# Substitutions in a nanobody against a Roadblock/LAMTOR2 domain protein

The target is a Roadblock/LAMTOR2 domain-containing protein.

Target sequence: MEYERTNILDRIFSMSSAVRYAAIYRNGELTSRQRDNVGGASSSESDKYEELFVNPALLTLIRQRGNLDCGGAHSLVVRYGNFYQLVVDLPGGHVSVCFELGSNPLDYADAVRAIFDED

Starting nanobody, numbered sequentially along the chain: QVQLVESGGGSVQAGGSLRLSCAASGQTFEIVTAGWFRQAPGKEREGVAALDPDRGSTYYADSVKGRFTVSLDNAKNTVYLQMNSLKPEDTALYYCAAIVLLLRGGGILGIEDYWGQGTQVTVSA

Folding the sequences together gives this model.
Amino acid sequence: MEYERTNILDRIFSMSSAVRYAAIYRNGELTSRQRDNVGGASSSESDKYEELFVNPALLTLIRQRGNLDCGGAHSLVVRYGNFYQLVVDLPGGHVSVCFELGSNPLDYADAVRAIFDED
Amino acid sequence: QVQLVESGGGSVQAGGSLRLSCAASGQTFEIVTAGWFRQAPGKEREGVAALDPDRGSTYYADSVKGRFTVSLDNAKNTVYLQMNSLKPEDTALYYCAAIVLLLRGGGILGIEDYWGQGTQVTVSA
């Protein structure tokens, strides 16, 4: 399990040098990694609140709306002041990936989800 | 217009147990996520346990795994934290938090987070 998530995180960070942070929250387990020396880094505890509370709530909202007549939920993108966050819905949880400004996180949404389709 | 009210804190000797309760009340709502945070003097607030009812999943900090259990009683809109095998390191002010969907007329009126006032847990050696 830990080695599997380490391998997944390696793959995510290899997608682009613009990846600054990634987290996998599935089946009650949270694993995360932040690139060294990122500017404007958020704290470890605020990142935990984001993954345990905020992102699940946002995904619940878009799942409820999407299940009505939009084909469910796939992902969402948030532009924070310092970076983009891509949040991809997964069975049993989600994965989030933060990108430096100047990259387009939508270019990676399908690729990120596909990593977890091999499971 | 949702209120979280915590109870169940107090003093206990190491090895003892406590059960914290967090009752949510107010206008019509659905709990999306709920959980417990704690803050010891001189330390940052840390997440202790969380649940996501939609996914049926629970999270525990490594320091409490196997000792603490978070649960939700939907009929009472109450979140619990059962704390067993308590250690002096568990001494902290414990806060309940929840994100809710506020509901009206079959639709979503809003999404909001709420925090309780905190309840003190003190574990003596």

All structures and outcomes here are computed rather than measured, with each substitution's effect inferred from a predicted complex.

## Step 1: p.Thr33Val/p.Ser57Tyr

How would you describe the impact of p.Thr33Val/p.Ser57Tyr on binding? Negligible, according to the prediction.

In CDR1, Val33 rests against the target's Phe53, as threonine does. In CDR2, Ser57 only grazes the target, whereas tyrosine hydrogen-bonds to its Asn27 and reaches its Gly92. The added contacts bring no net benefit, so the starting design remains our template, the best design so far.

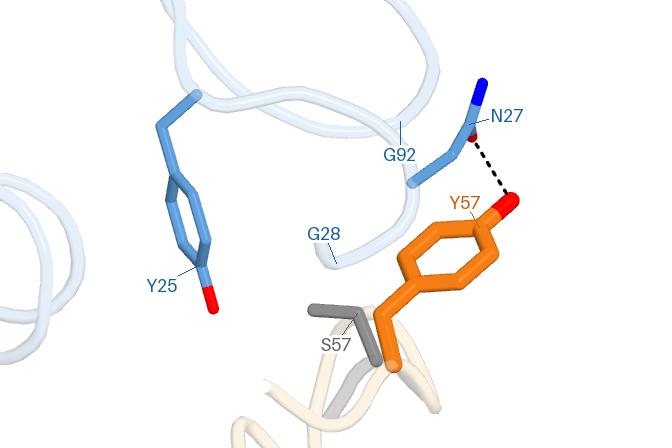
The p.Ser57Tyr substitution beside target Tyr25, Asn27, Gly28 and Gly92, with the old side chain gray, the new one orange and target residues blue. The close-ups each come from a single predicted structure, whose polar contacts are dashed; the text follows the consensus of the predictions, so the two can differ.

## Step 2: p.Ala97Leu

Does the p.Ala97Leu variant gain or lose affinity compared with the template? Neither; predicted affinity is conserved.

Ala97, at the base of CDR3, touches the target's Phe53. Leucine also reaches target Tyr49, but the extra hydrophobic contact seems merely tolerated. We keep alanine.

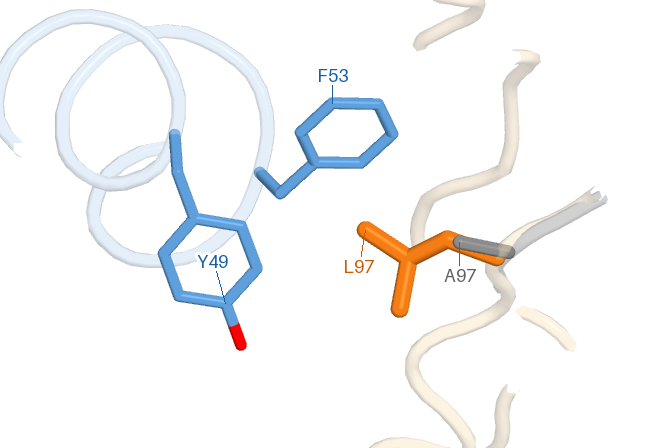
The p.Ala97Leu substitution beside target Tyr49 and Phe53.

## Step 3: p.Val32Ala

Does p.Val32Ala compromise binding? It doesn't; it is predicted to strengthen it.

Val32 in CDR1 lies against Ala57 and Thr60 on a target helix, and alanine retains only the Ala57 contact. Nearby, binder Glu30 gains a hydrogen bond to target Gln64, and binder Thr33 gains one to the backbone of target Phe53, although binder Asp113 loses its bond to target Tyr49. Removing valine may let the loop settle better against the helix. Ala32 enters the template.

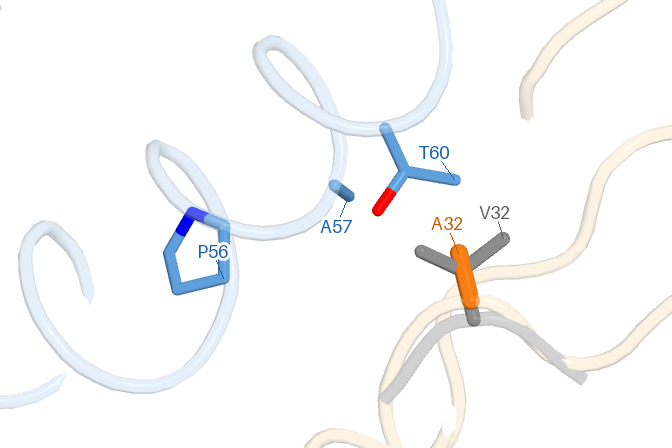
The p.Val32Ala substitution beside target Pro56, Ala57 and Thr60.

## Step 4: p.Ala32Leu

What is the expected effect of p.Ala32Leu on binding? It is expected to have essentially none.

Leucine still touches target Ala57. The binder's Asp113 hydrogen bond returns, while its Tyr59, Ile108 and Ile111 lose some packing. Since leucine is larger than valine yet matches alanine, valine's drawback may be its branching next to the backbone rather than its size. Ala32 stays.

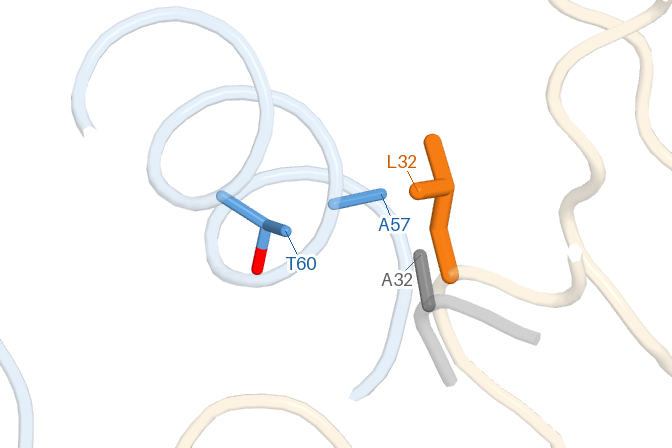
The p.Ala32Leu substitution beside target Ala57 and Thr60.

## Step 5: p.Ile108Tyr

Is the p.Ile108Tyr variant predicted to bind more strongly? No, it appears comparable.

Either side chain at this CDR3 position leans on the target's Leu61, which seems to accept an aliphatic or an aromatic partner. Binder Ile111 picks up target Leu58 without evident benefit, and the template is unchanged.

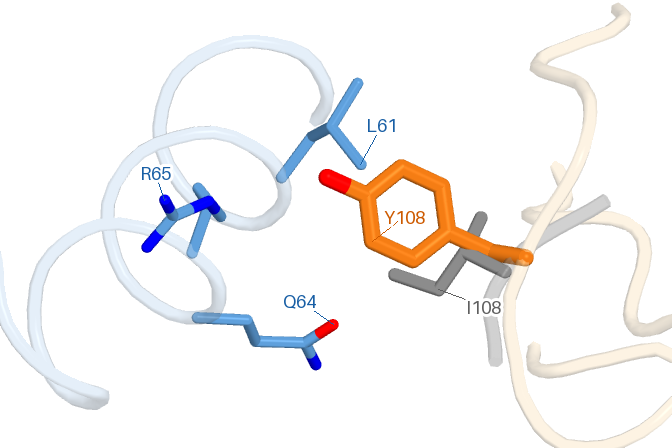
The p.Ile108Tyr substitution beside target Leu61, Gln64 and Arg65.

## Step 6: p.Ser57Asn

How would you characterise the impact of p.Ser57Asn on the bound state? The modelled bound state is stabilised.

Where serine hardly reaches the target, asparagine lies against its Tyr25 and hydrogen-bonds to the backbone of its Asn27, Gly28 and Gly92. An amide both donates and accepts hydrogen bonds, which probably suits the exposed backbone of these loops. Binder Asp52 also gains contact with target Pro56. We carry Asn57 forward.

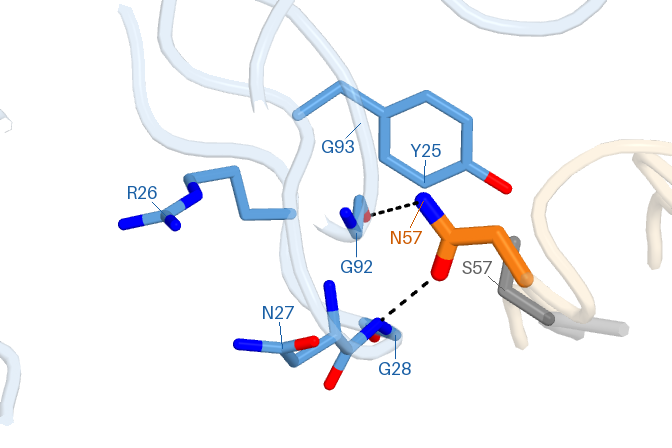
The p.Ser57Asn substitution beside target Tyr25, Asn27, Gly28 and Gly92.

## Step 7: p.Arg55Lys/p.Ile99Leu

What impact does p.Arg55Lys/p.Ile99Leu have on binding? A negative one, the prediction suggests.

In CDR2, Lys55 preserves arginine's salt bridge to target Asp89 and its hydrogen bond to the backbone of target Leu90, but no longer rests on target Arg63. In CDR3, Leu99 meets the target's Phe53, Val54 and Ala57, just as isoleucine does. Binder Asp54 loses contact with target Thr60. These small differences do not tell us which substitution is responsible, and neither is kept.

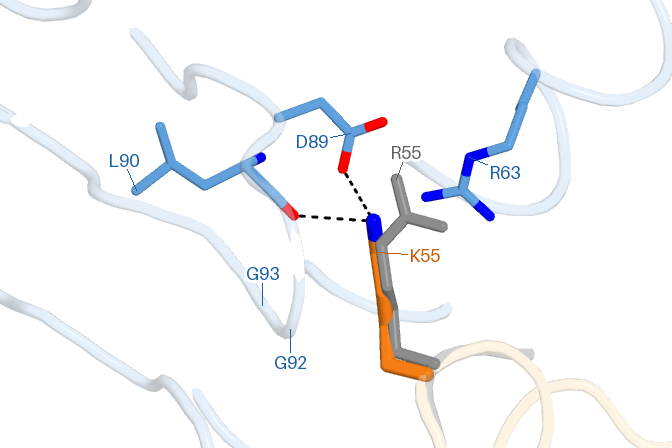
The p.Arg55Lys substitution beside target Arg63, Asp89 and Leu90.

## Step 8: p.Ile111Leu

Does p.Ile111Leu raise or lower affinity? Neither; computed affinity holds about level.

Ile111 in CDR3 touches target Ala57, and leucine extends along the same helix to Leu58 and Leu61. Touching more residues does not by itself improve a design. The template keeps isoleucine.

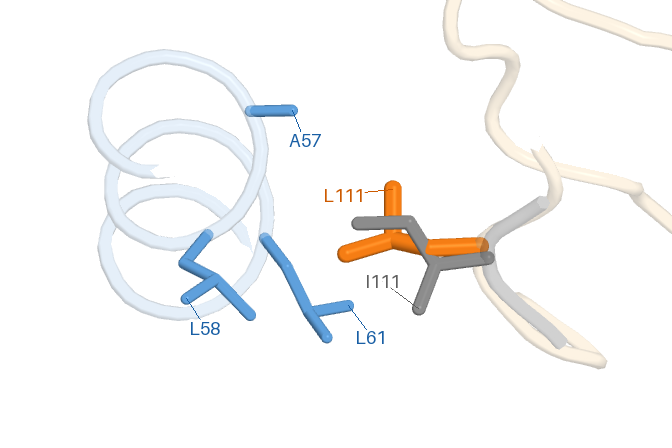
The p.Ile111Leu substitution beside target Ala57, Leu58 and Leu61.

## Step 9: p.Thr33Ala/p.Ala50Tyr

Is binding compromised by p.Thr33Ala/p.Ala50Tyr? No, it is predicted to become much stronger.

Ala33 keeps contact with target Phe53 but gives up threonine's hydrogen bond and its packing against target Pro56 and Ala57. In CDR2, Tyr50 meets the same target residues as alanine, Leu52 and Phe53, now with a broad aromatic ring. The ring plausibly covers this hydrophobic patch more fully, and a smaller residue 33 may make room for it, though this step cannot divide the credit. Both enter the template.

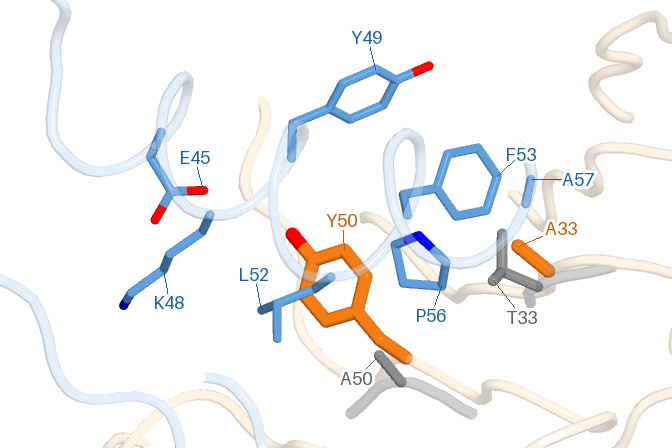
The p.Thr33Ala/p.Ala50Tyr substitutions beside target Leu52, Phe53, Pro56 and Ala57.

## Step 10: p.Leu101Ala

What should we expect p.Leu101Ala to do to binding? It is expected to diminish it.

Leu101 in CDR3 sits against the target's Leu61, while alanine makes no lasting contact with the target. Losing this hydrophobic pairing is the likely cost, so Leu101 stays.

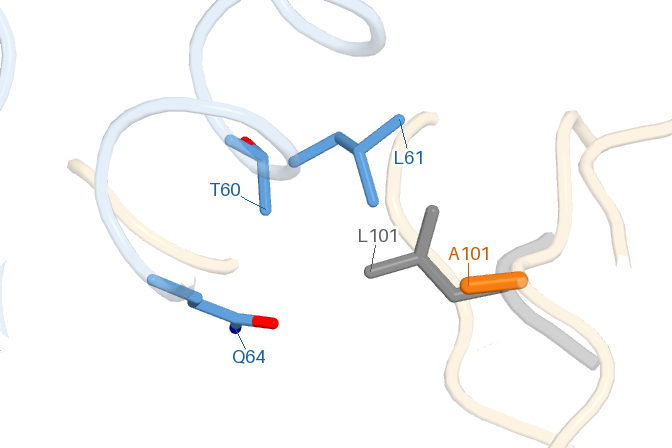
The p.Leu101Ala substitution beside target Thr60, Leu61 and Gln64.

## Step 11: p.Ala97Phe

Is the p.Ala97Phe variant predicted to bind more tightly? No, it appears to bind far more weakly.

Like leucine earlier, phenylalanine adds target Tyr49 to the existing Phe53 contact. However, the binder's framework residue Phe37 switches from target Tyr49 to Phe53, and binder Asn57 and Ile111 lose some packing. A rigid ring may crowd a region that tolerates flexible leucine, although the template has also gained Tyr50 since that comparison. We retain Ala97.

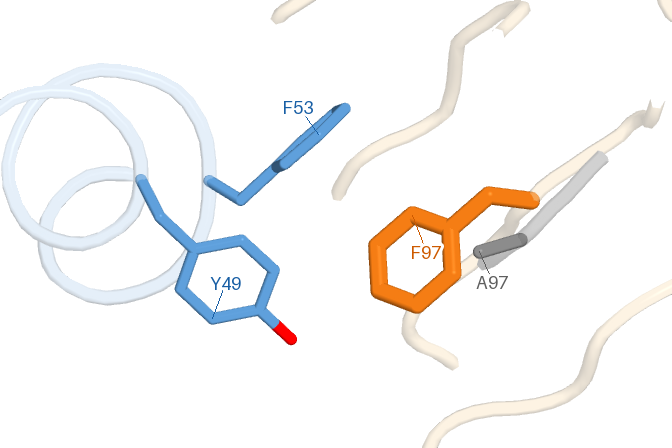
The p.Ala97Phe substitution beside target Tyr49 and Phe53.

## Step 12: p.Asn57Ile

How does p.Asn57Ile affect the bound state? It is predicted to destabilise it.

Isoleucine still touches target Tyr25, but its side chain cannot hydrogen-bond to the backbone of the target's Asn27, Gly28 and Gly92. This supports the idea that asparagine's value lies in its polar amide. Asn57 stays.

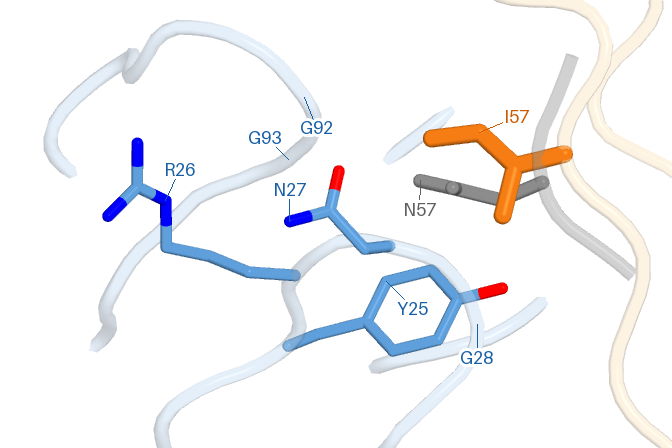
The p.Asn57Ile substitution beside target Tyr25, Asn27, Gly28 and Gly92.

## Step 13: p.Ala32Val/p.Tyr50Ala

How would you describe the effect of p.Ala32Val/p.Tyr50Ala on binding? Negative, by the prediction.

Both positions revert to their starting residues without changing partners: Val32 touches target Ala57 and Thr60, and Ala50 touches target Leu52 and Phe53. Binder Leu101 and Asn57 lose packing elsewhere. The restored valine, the missing ring or both could be responsible, and the template stands.

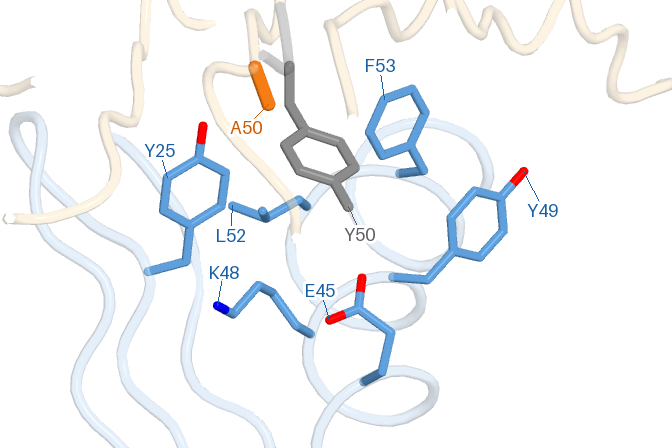
The p.Tyr50Ala substitution beside target Lys48, Tyr49, Leu52 and Phe53.

## Step 14: p.Tyr50Trp

Does the p.Tyr50Trp variant gain or lose affinity? It is predicted to lose affinity.

Tryptophan covers target Leu52 and Phe53 as tyrosine does, but binder Asn57 loses packing against target Gly28, and binder Ile111 against target Leu61. The larger ring system may fit less well, so being aromatic seems insufficient. We keep Tyr50.

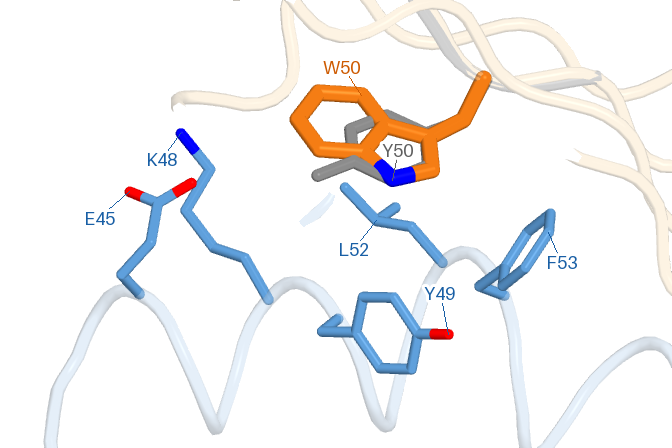
The p.Tyr50Trp substitution beside target Lys48, Tyr49, Leu52 and Phe53.

## Step 15: p.Tyr50Thr

Does p.Tyr50Thr compromise binding? Yes, predicted binding is severely compromised.

Threonine still touches target Phe53 but loses Leu52. A short, branched, polar side chain probably covers this patch poorly. Because only position 50 changes, we have direct evidence that tyrosine matters in this template, and it stays.

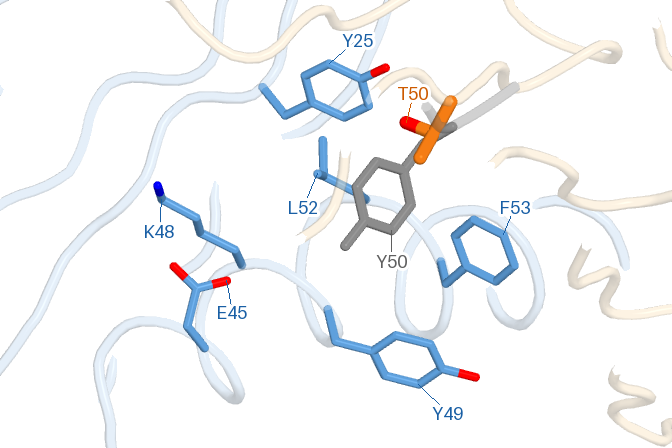
The p.Tyr50Thr substitution beside target Lys48, Tyr49, Leu52 and Phe53.

## Step 16: p.Arg55Ile

What is the expected effect of p.Arg55Ile on binding? Little or no change is expected.

Isoleucine keeps only the contact with target Gly92, giving up the salt bridge to target Asp89 and the hydrogen bond to target Leu90. It also removes a positive charge close to the target's Arg63, which may offset those losses. This tolerance hints that p.Ile99Leu is the costly change in step 7, though it is never tested alone. The template keeps Arg55.

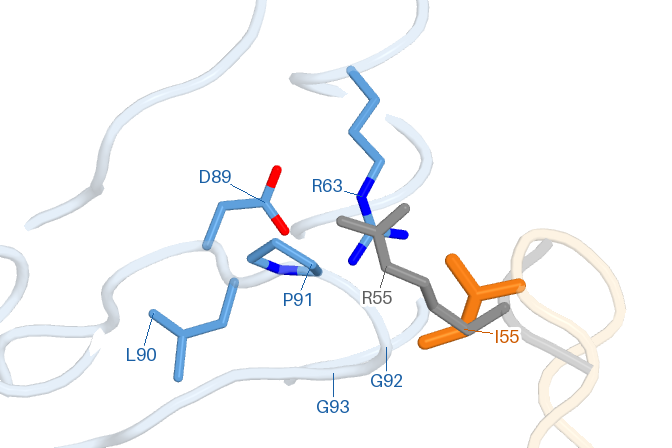
The p.Arg55Ile substitution beside target Arg63, Asp89, Leu90 and Gly92.

## What does this target want from a binder?

The best design overall carries p.Val32Ala/p.Thr33Ala/p.Ala50Tyr/p.Ser57Asn. It is predicted to bind far better than the starting nanobody, with a confidently modelled interface.

Final sequence: QVQLVESGGGSVQAGGSLRLSCAASGQTFEIAAAGWFRQAPGKEREGVAYLDPDRGNTYYADSVKGRFTVSLDNAKNTVYLQMNSLKPEDTALYYCAAIVLLLRGGGILGIEDYWGQGTQVTVSA

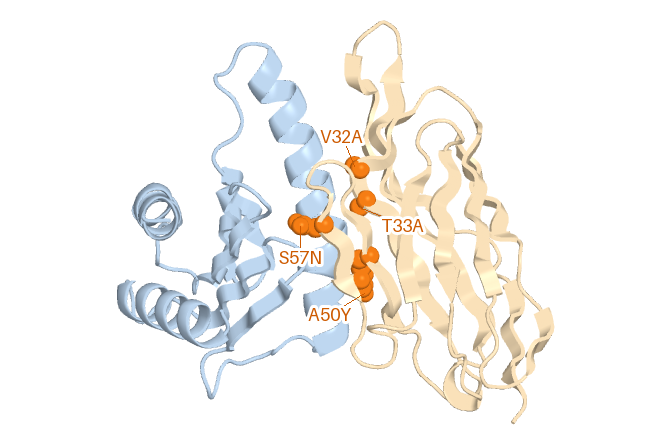
The final complex, with the target pale blue, the binder pale orange and the side chains that differ from the start as orange spheres.

The predictions favor well-fitted hydrophobic coverage of the target's helical face. That means binder Tyr50 over target Leu52 and Phe53, accompanied by alanines at 32 and 33, and binder Leu101 against target Leu61. Binder Ile99, on target Phe53 and Ala57, is prudent to keep. At the neighbouring target loops, they favor an amide, binder Asn57, that hydrogen-bonds to the backbone. Binder positions 55, 108 and 111 each tolerate a replacement without improving.

In the binder, the predictions argue against valine at 32, threonine or tryptophan at 50, isoleucine at 57, phenylalanine at 97 and alanine at 101. They favor side chains whose shape and polarity match the local surface over those that simply touch more of it.